# Fitting a nanobody to Exodeoxyribonuclease I

The target is Exodeoxyribonuclease I from Gammaproteobacteria, possibly a single domain of it: MSDKNKQPTFYIHDYETFGQRPALDRPAQFAGVRTDLDFNIIEEPLVVYCAPADDYLPQPEAVMITGITPQHALANGVNEAEFARQIHQAFNVPGTCILGYNNIRFDDEVSRNIFYRNFL

The starting binder is a nanobody: QVQLQESGGGLVQAGGSLRLSCATSTHDLNRYAFAWFRQAPGKEREFVAVLLGSSFNGDYANSVKNRFTISRDNAKNTVYLQMNSLKPEDTAVYYCAAQRIPRRALLSLGPLNWGQGTQVTVSS

Here is the predicted structure of the unmutated complex.
């Protein structure tokens, strides 16, 4: 069977976190969209909140800047394992060119930490 | 709306090199993804390379991997395409494009902003 699903796409994403230290601070939200190579959106955007762990204290500055409260994320988010799983699945669509916001090092490091913590 | 102006095109022999420049009107390259496209006469426009403005690494069409490099200079607000080992099939008008990518509002992307293009001709 020939492989006919090798159409390249861009996956444009951004994290909001409860602090600026990817190894120590937890994610709050992920938003991502898939586009064709002309930057037309070609599927439903992924917007998912991450429920903070009980033993983590969000940094107040991050809450004030993002507007994402830990109460909102707890009520509307999924646990970090499910959060990471959804993101990992989006990143692993064949032919995906992943485009991150901010500093590519920061977004990559956030992804590596949540994938590592959740065995992905 | 960001404005883009390409330069650096020209005639070059096969195996040669050219560096294209895309001067941008923005003072904040980090808010954009920048891309190079090309269009040969009678053919559809095709993707060449992309760089998120905050990134150190680009991504490329298979036909140009390991020969072309996209980069940027924040001080000059300029994006580059270094083209090495040029082949006659690289002959095309090369376009710079920019996509503003709003944070937290990824539900809608505005249209691409395009430059006017610069001709690259590779003779055998």
């Amino acid at each position: 069977m020939s492989d006919k699903n090798k159409q390249p796409t861009f996956y444009i994403h951004d994290y909001e976190t409860f602090g600026q230290r990817p190894a120590l601070d937890r994610p709050a939200q992920f938003a991502g969209v898939r586009t064709d190579l002309d930057f037309n959106i070609i599927e439903e955007p992924l917007v998912v909140y991450c429920a903070p762990a009980d033993d983590y204290l969000p940094q107040p500055e991050a809450v004030m800047i993002t507007g994402i409260t830990p109460q909102h994320a707890l009520a509307n988010g999924v646990n970090e394992a499910e959060f990471a799983r959804q993101i990992h699945q989006a990143f692993n669509v064949p032919g995906t060119c992943i485009l991150g916001y901010n500093n590519i090092r920061f977004d990559d490091e956030v992804s590596r930490n949540i994938f590592y913590r959740n065995f992905l | 709306q960001v404005q883009l102006q390409e330069s650096g095109g020209g005639l070059v022999q096969a195996g040669g090199s050219l560096r294209l420049s895309c001067a941008t009107s923005t003072h904040d390259l980090n808010r954009y993804a920048f891309a190079w496209f090309r269009q040969a006469p009678g053919k559809e426009r095709e993707f060449v390379a992309v760089l998120l403005g905050s990134s150190f690494n680009g991504d490329y069409a298979n036909s140009v991997k390991n020969r072309f490099t996209i980069s940027r200079d924040n001080a000059k607000n300029t994006v580059y395409l270094q083209m090495n080992s040029l082949k006659p099939e690289d002959t095309a008008v090369y376009y710079c494009a920019a996509q503003r990518i709003p944070r937290r509002a990824l539900l809608s992307l505005g249209p691409l902003n395009w430059g006017q293009g610069t001709q690259v001709t590779v003779s055998s």

The site consists mostly of target strands and loops. It offers nonpolar side chains such as Phe10, Ile12, Phe39 and Leu99, the acidic Asp14, Glu16 and Asp38, and a loop carrying Gly100 and Tyr101. The nanobody meets it with its three binding loops, CDR1 to CDR3, and part of its framework. Numbering is sequential along each chain and follows no antibody scheme.

All the complexes here are modelled, and every outcome is a prediction drawn from them, not a measurement. Each design changes the best nanobody so far, called the template, and is compared with it.

## CDR2 and CDR3

Q: What happens when Leu52, in CDR2, changes to Val?

A: The result is a predicted loss. Leu52 lies against the target's Leu99, Gly100 and Tyr101, whereas the valine design cannot be placed reliably. Valine is also nonpolar but is shorter, so it may lack the reach this position needs.

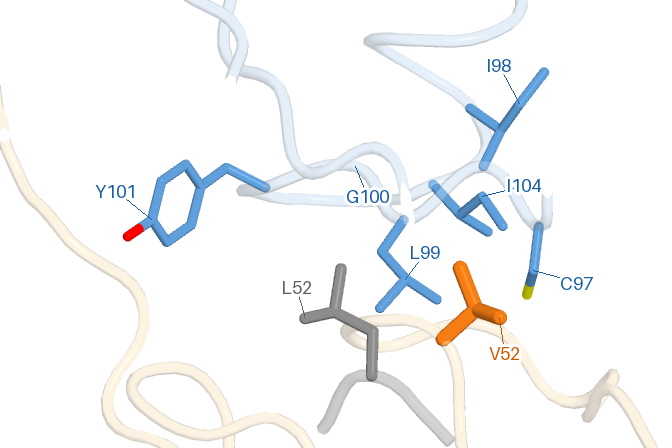
Leu52 to Val, with the old side chain in gray, the new one in orange, and target residues including Leu99, Gly100 and Tyr101 in blue. Each close-up shows one of several predicted models, with close polar atoms joined by dashes; the discussion ignores those that don't recur across predictions.

Q: What about Asp59 to Trp in CDR2, together with Arg103 to Lys and Leu112 to Tyr in CDR3?

A: This brings a predicted gain, and all three changes enter the template. Asp59 touches the target's Cys97, while the broad ring of Trp59 covers Pro8 as well. Tyr112 keeps leucine's contacts with target Asp38 and Phe39 and adds a hydrogen bond to the Leu37 backbone. Lys103 still rests on target Tyr101 but gives up arginine's salt bridges to Asp14 and Glu16 and its hydrogen bond to Asn102.

The nanobody also shifts. Its Arg31 now hydrogen-bonds to target Tyr101, its Ile101 reaches target Phe39, and its Ala105 meets target Ile12. In exchange, its Ala33, Phe47 and Val50 ease away from target Phe39, Phe10 and Leu99, respectively. This design alone cannot tell us which change deserves the credit.

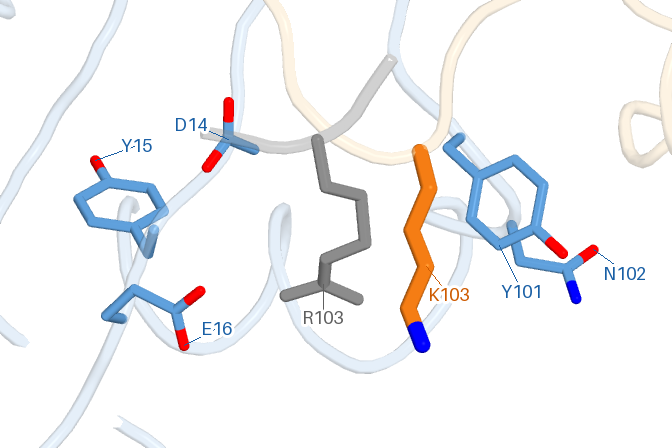
Arg103 to Lys beside target Asp14, Glu16, Tyr101 and Asn102.

Q: How does Ala105 to Leu, in CDR3, fare?

A: A loss is predicted. Ala105 sits against the target's Ile12, His13 and Ala31, and its backbone hydrogen-bonds to target Asp14. Leucine touches the same residues, but the hydrogen bond is gone. Its bulk may hold the loop away from the target strand.

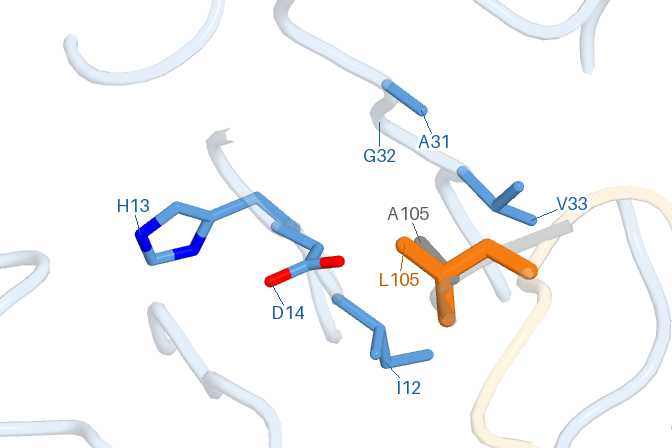
Ala105 to Leu among target Ile12, His13, Asp14 and Ala31.

Q: Suppose CDR3 takes Gln99 to Met, Pro102 to Gly and Lys103 to Pro. What follows?

A: A large predicted loss follows. In the template, Gln99 meets target Phe39, while Lys103 leans on target Tyr101 and Pro102 grazes it. The new design has no dependable placement. Glycine loosens a backbone and proline restricts it, so the loop's shape may be disturbed.

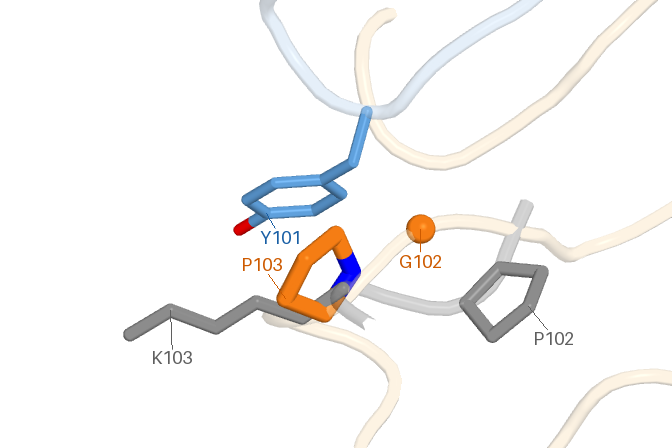
Lys103 to Pro and Pro102 to Gly near target Tyr101.

Q: And Val50 to Ile in CDR2, with Pro102 to Val and Arg104 to Tyr in CDR3?

A: The predicted loss is large, and the binding geometry is uncertain. The template's Arg104 forms salt bridges with target Asp14 and Glu16 and a hydrogen bond to Gln29. Neutral tyrosine cannot replace that charge pairing. This is a plausible cause, though enlarging Val50 against target Phe10 or removing the proline could also contribute.

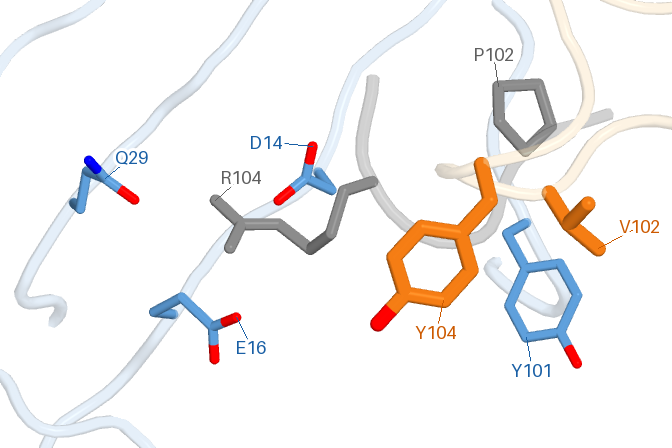
Arg104 to Tyr and Pro102 to Val, with target Asp14, Glu16, Gln29 and Tyr101.

## The patch at target Pro8 and Cys97

Q: What if the only change is Trp59 back to Asp?

A: It causes a large predicted loss. The ring spanning target Pro8 and Cys97 gives way to a small charged group, and no convincing complex emerges. Because the change stands alone, it shows that Trp59 matters in this template, probably by covering a largely nonpolar patch.

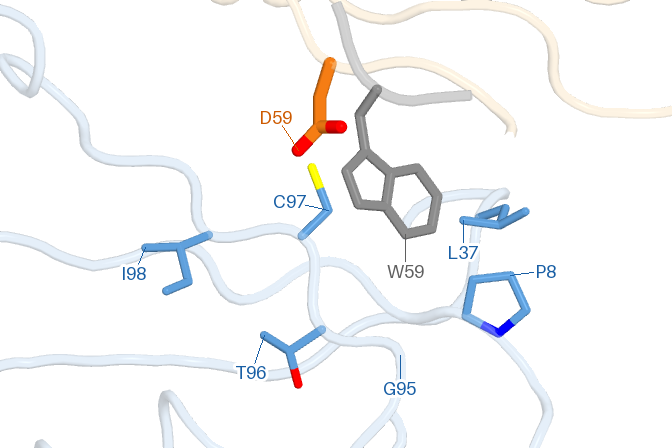
Trp59 to Asp beside target Pro8, Leu37 and Cys97.

Q: How does Trp59 to Asp do alongside Lys103 to His and Leu106 to Arg in CDR3?

A: Again the prediction is a large loss, with no reliable contacts to inspect. Removing Trp59 could be enough to explain it. The design also alters a contact with target Tyr101 and puts a charge where Leu106 nestles among the target's nonpolar Ala31, Pro45 and Val47, but these effects cannot be separated.

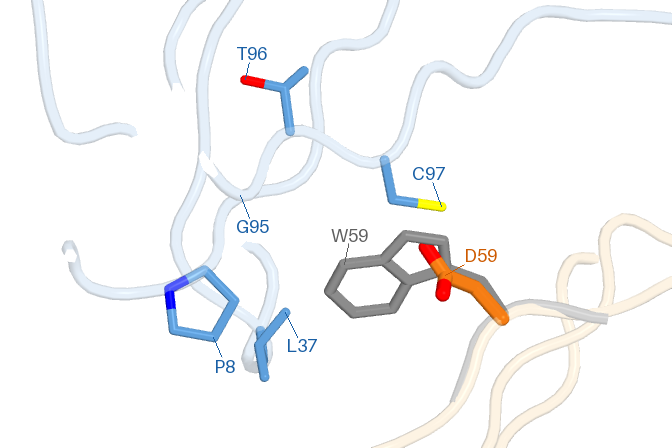
Trp59 to Asp, with target Pro8, Gly95, Thr96 and Cys97.

## Around target Phe39 and Tyr101

Q: What comes of Arg31 to Ser in CDR1, plus Ile101 to Leu and Lys103 to Ile in CDR3?

A: Together they give a large predicted loss. All three original residues touch target Tyr101, and Arg31 also hydrogen-bonds to it. Serine is probably too short to keep that bond, although the model is too unsure of this complex to show what survives.

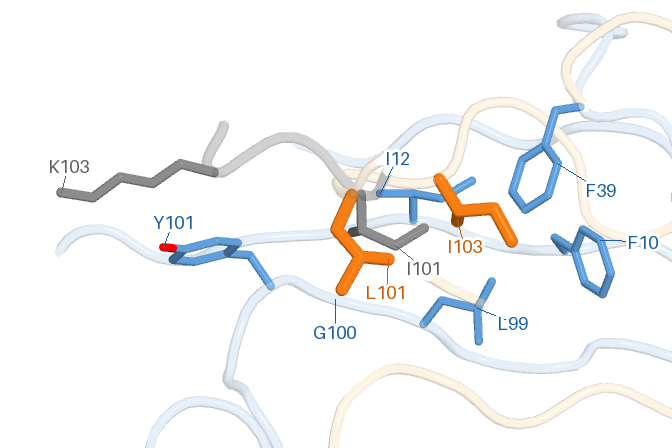
Lys103 to Ile and Ile101 to Leu near target Ile12, Phe39 and Tyr101.

Q: Consider Ala33 to Val in CDR1, with Gln99 to Trp and Pro102 to Ala in CDR3. Which way does it go?

A: It goes to a large predicted loss, without a trustworthy placement. Gln99 lies against target Phe39 and Ala33 just brushes it, so enlarging both may crowd that ring. Losing Pro102 may also loosen the loop.

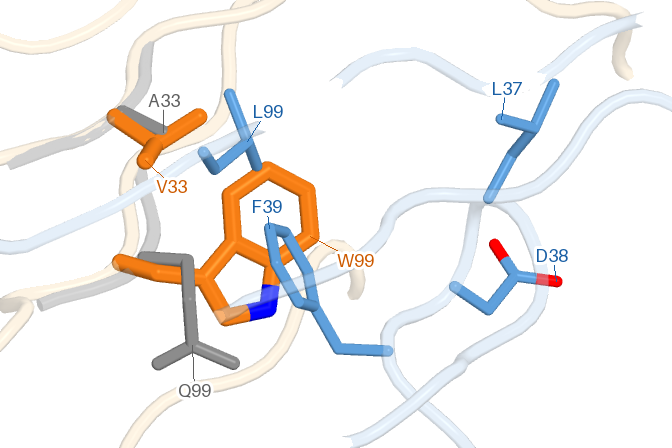
Gln99 to Trp and Ala33 to Val, with target Leu37, Asp38, Phe39 and Leu99.

Q: What does Ile101 to Leu do on its own?

A: It produces a predicted loss. Ile101 spans the target's Phe39 and Tyr101, but leucine keeps only Tyr101. The two side chains are the same size, so the position of the branch appears to matter.

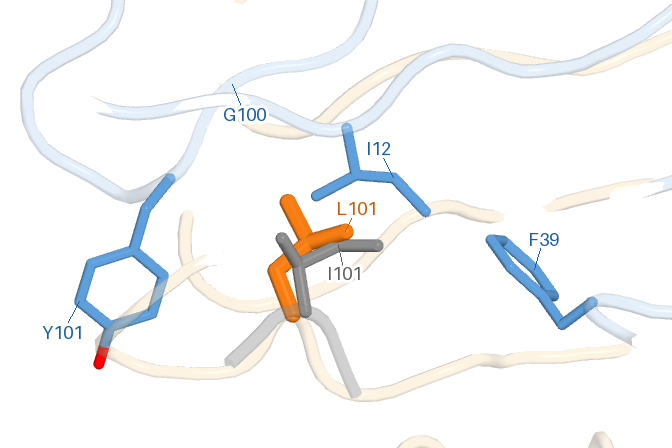
Ile101 to Leu beside target Ile12, Phe39, Gly100 and Tyr101.

## The target's Gly100 loop and the wider site

Q: What is the effect of Ser54 to Thr in CDR2?

A: The model predicts a loss. Ser54 skims target Asn102, Asn103 and Ile104, and threonine makes similarly faint contact with Gly100, Tyr101, Asn103 and Ile104. Elsewhere, the nanobody's Leu109 picks up target Ile12. These contacts do not explain the result.

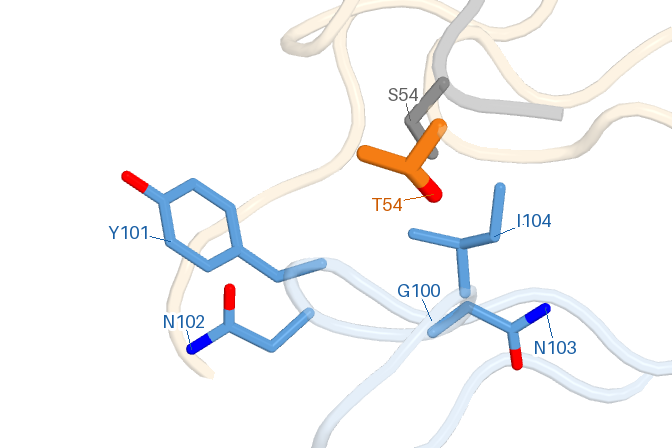
Ser54 to Thr along target Gly100 to Ile104.

Q: How about Val50 to Gly in CDR2, with Arg104 to Ile and Tyr112 to Glu in CDR3?

A: This is a large predicted loss, and the complex is poorly defined. Glycine removes the side chain touching target Phe10, and isoleucine cannot form salt bridges with target Asp14 and Glu16. Glutamate replaces a ring with a negative charge near target Asp38. Any of these could be costly.

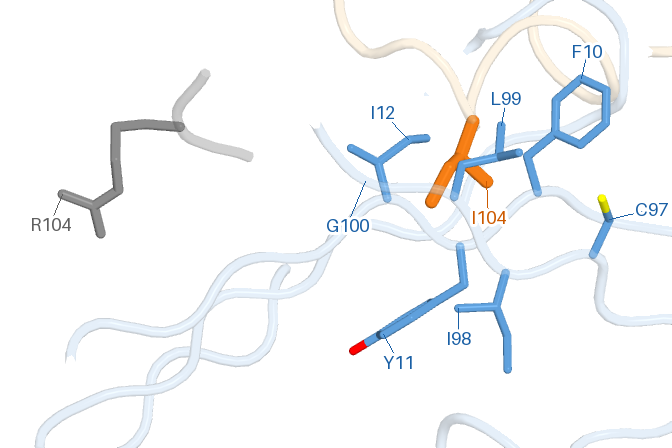
Arg104 to Ile, with target Phe10, Ile12, Cys97 and Leu99.

Q: Where do Ser54 to His in CDR2, and Arg104 to Ala and Ala105 to Asn in CDR3, take us?

A: They lead to a large predicted loss, with no clear binding arrangement. Arg104's pairing with the target's acids is again removed, and position 105 grows where leucine already fares poorly. Both are reasonable suspects, while histidine's part is unknown.

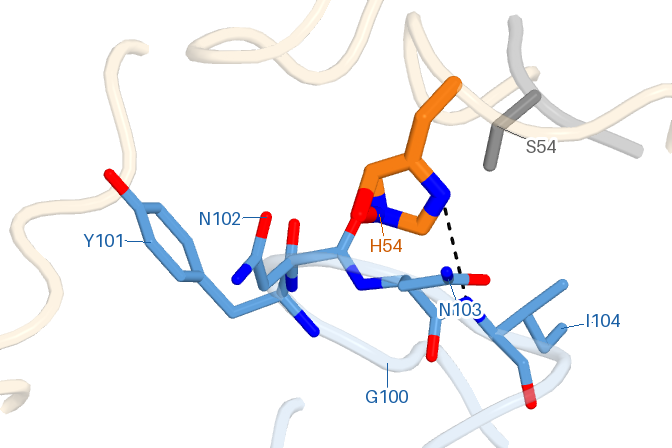
Ser54 to His near target Tyr101, Asn102, Asn103 and Ile104.

Q: What happens with Leu52 to Gln in CDR2?

A: A gain is predicted, and Gln52 joins the template. In the shifted complex, Leu52 only grazes target Leu99 and Gly100. Glutamine settles against both and hydrogen-bonds to the Gly100 backbone. Its length and polar tip seem to suit this loop, which also fits the earlier loss with the shorter valine.

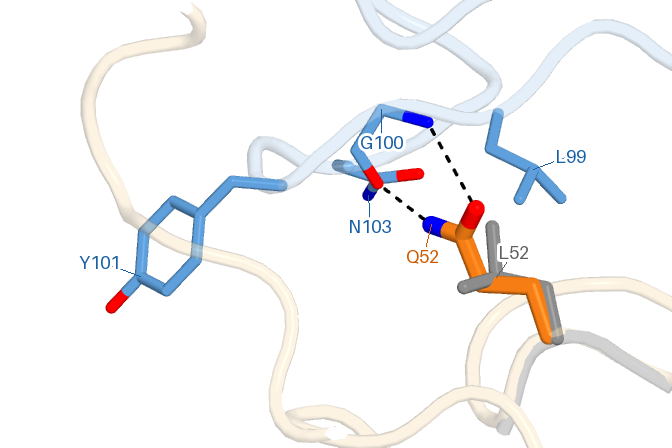
Leu52 to Gln beside target Leu99, Gly100 and Tyr101.

Q: And Ala33 to Leu in CDR1, combined with Asn57 to Ser and Trp59 to Asp in CDR2?

A: The combination yields a large predicted loss. Leu33 reaches target Phe10, Phe39 and Leu99, and framework Phe47 picks up target Pro8. Position 57 has no lasting contact before or after. However, Asp59 keeps only target Cys97, Ile101 leaves target Phe39, Tyr112 leaves target Asp38, and Arg104 loses its hydrogen bond to target Gln29. The earlier single reversal suggests that removing Trp59 accounts for much of the cost.

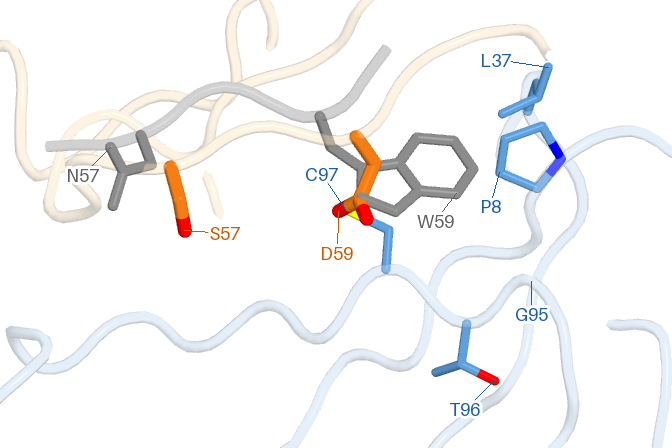
Trp59 to Asp and Asn57 to Ser, with target Pro8, Leu37 and Cys97.

## The whole interface

The best design overall is: QVQLQESGGGLVQAGGSLRLSCATSTHDLNRYAFAWFRQAPGKEREFVAVLQGSSFNGWYANSVKNRFTISRDNAKNTVYLQMNSLKPEDTAVYYCAAQRIPKRALLSLGPYNWGQGTQVTVSS

It carries Leu52 to Gln, Asp59 to Trp, Arg103 to Lys and Leu112 to Tyr. Its predicted gain over the start is large, and its interface is modelled with moderate confidence.

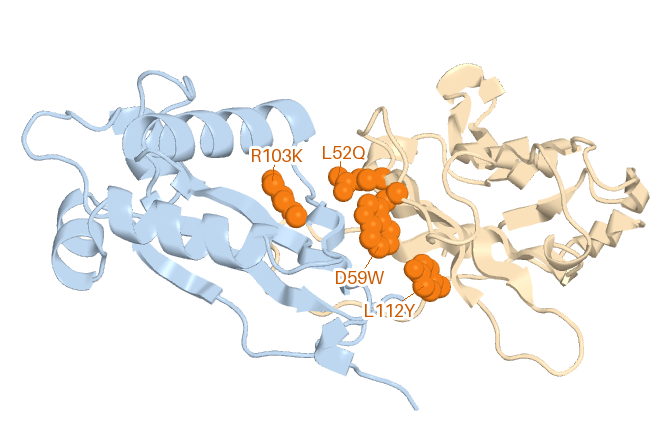
The final complex, with the target in pale blue, the nanobody in pale orange and the changed side chains as orange spheres.

In CDR2, the predictions favor a broad aromatic side chain at 59, over target Pro8 and Cys97, and a long polar one at 52 that reaches the target's Gly100 backbone. In CDR3, they favor isoleucine at 101, between target Phe39 and Tyr101, and a small residue at 105 that preserves the backbone hydrogen bond to target Asp14. Single changes support each of these.

Combined changes give less direct support to a positive Arg104 facing the target's acidic pair, a nonpolar Leu106 by target Pro45 and Val47, Tyr112 along target Leu37 to Phe39, and Arg31 and Lys103 around target Tyr101.

The predictions argue against Val52, Thr54, Asp59, Leu101 and Leu105 in the nanobody and, more tentatively, against replacing Pro102 or Arg104. On this target, they tend to reward added contact when the anchoring interactions stay in place.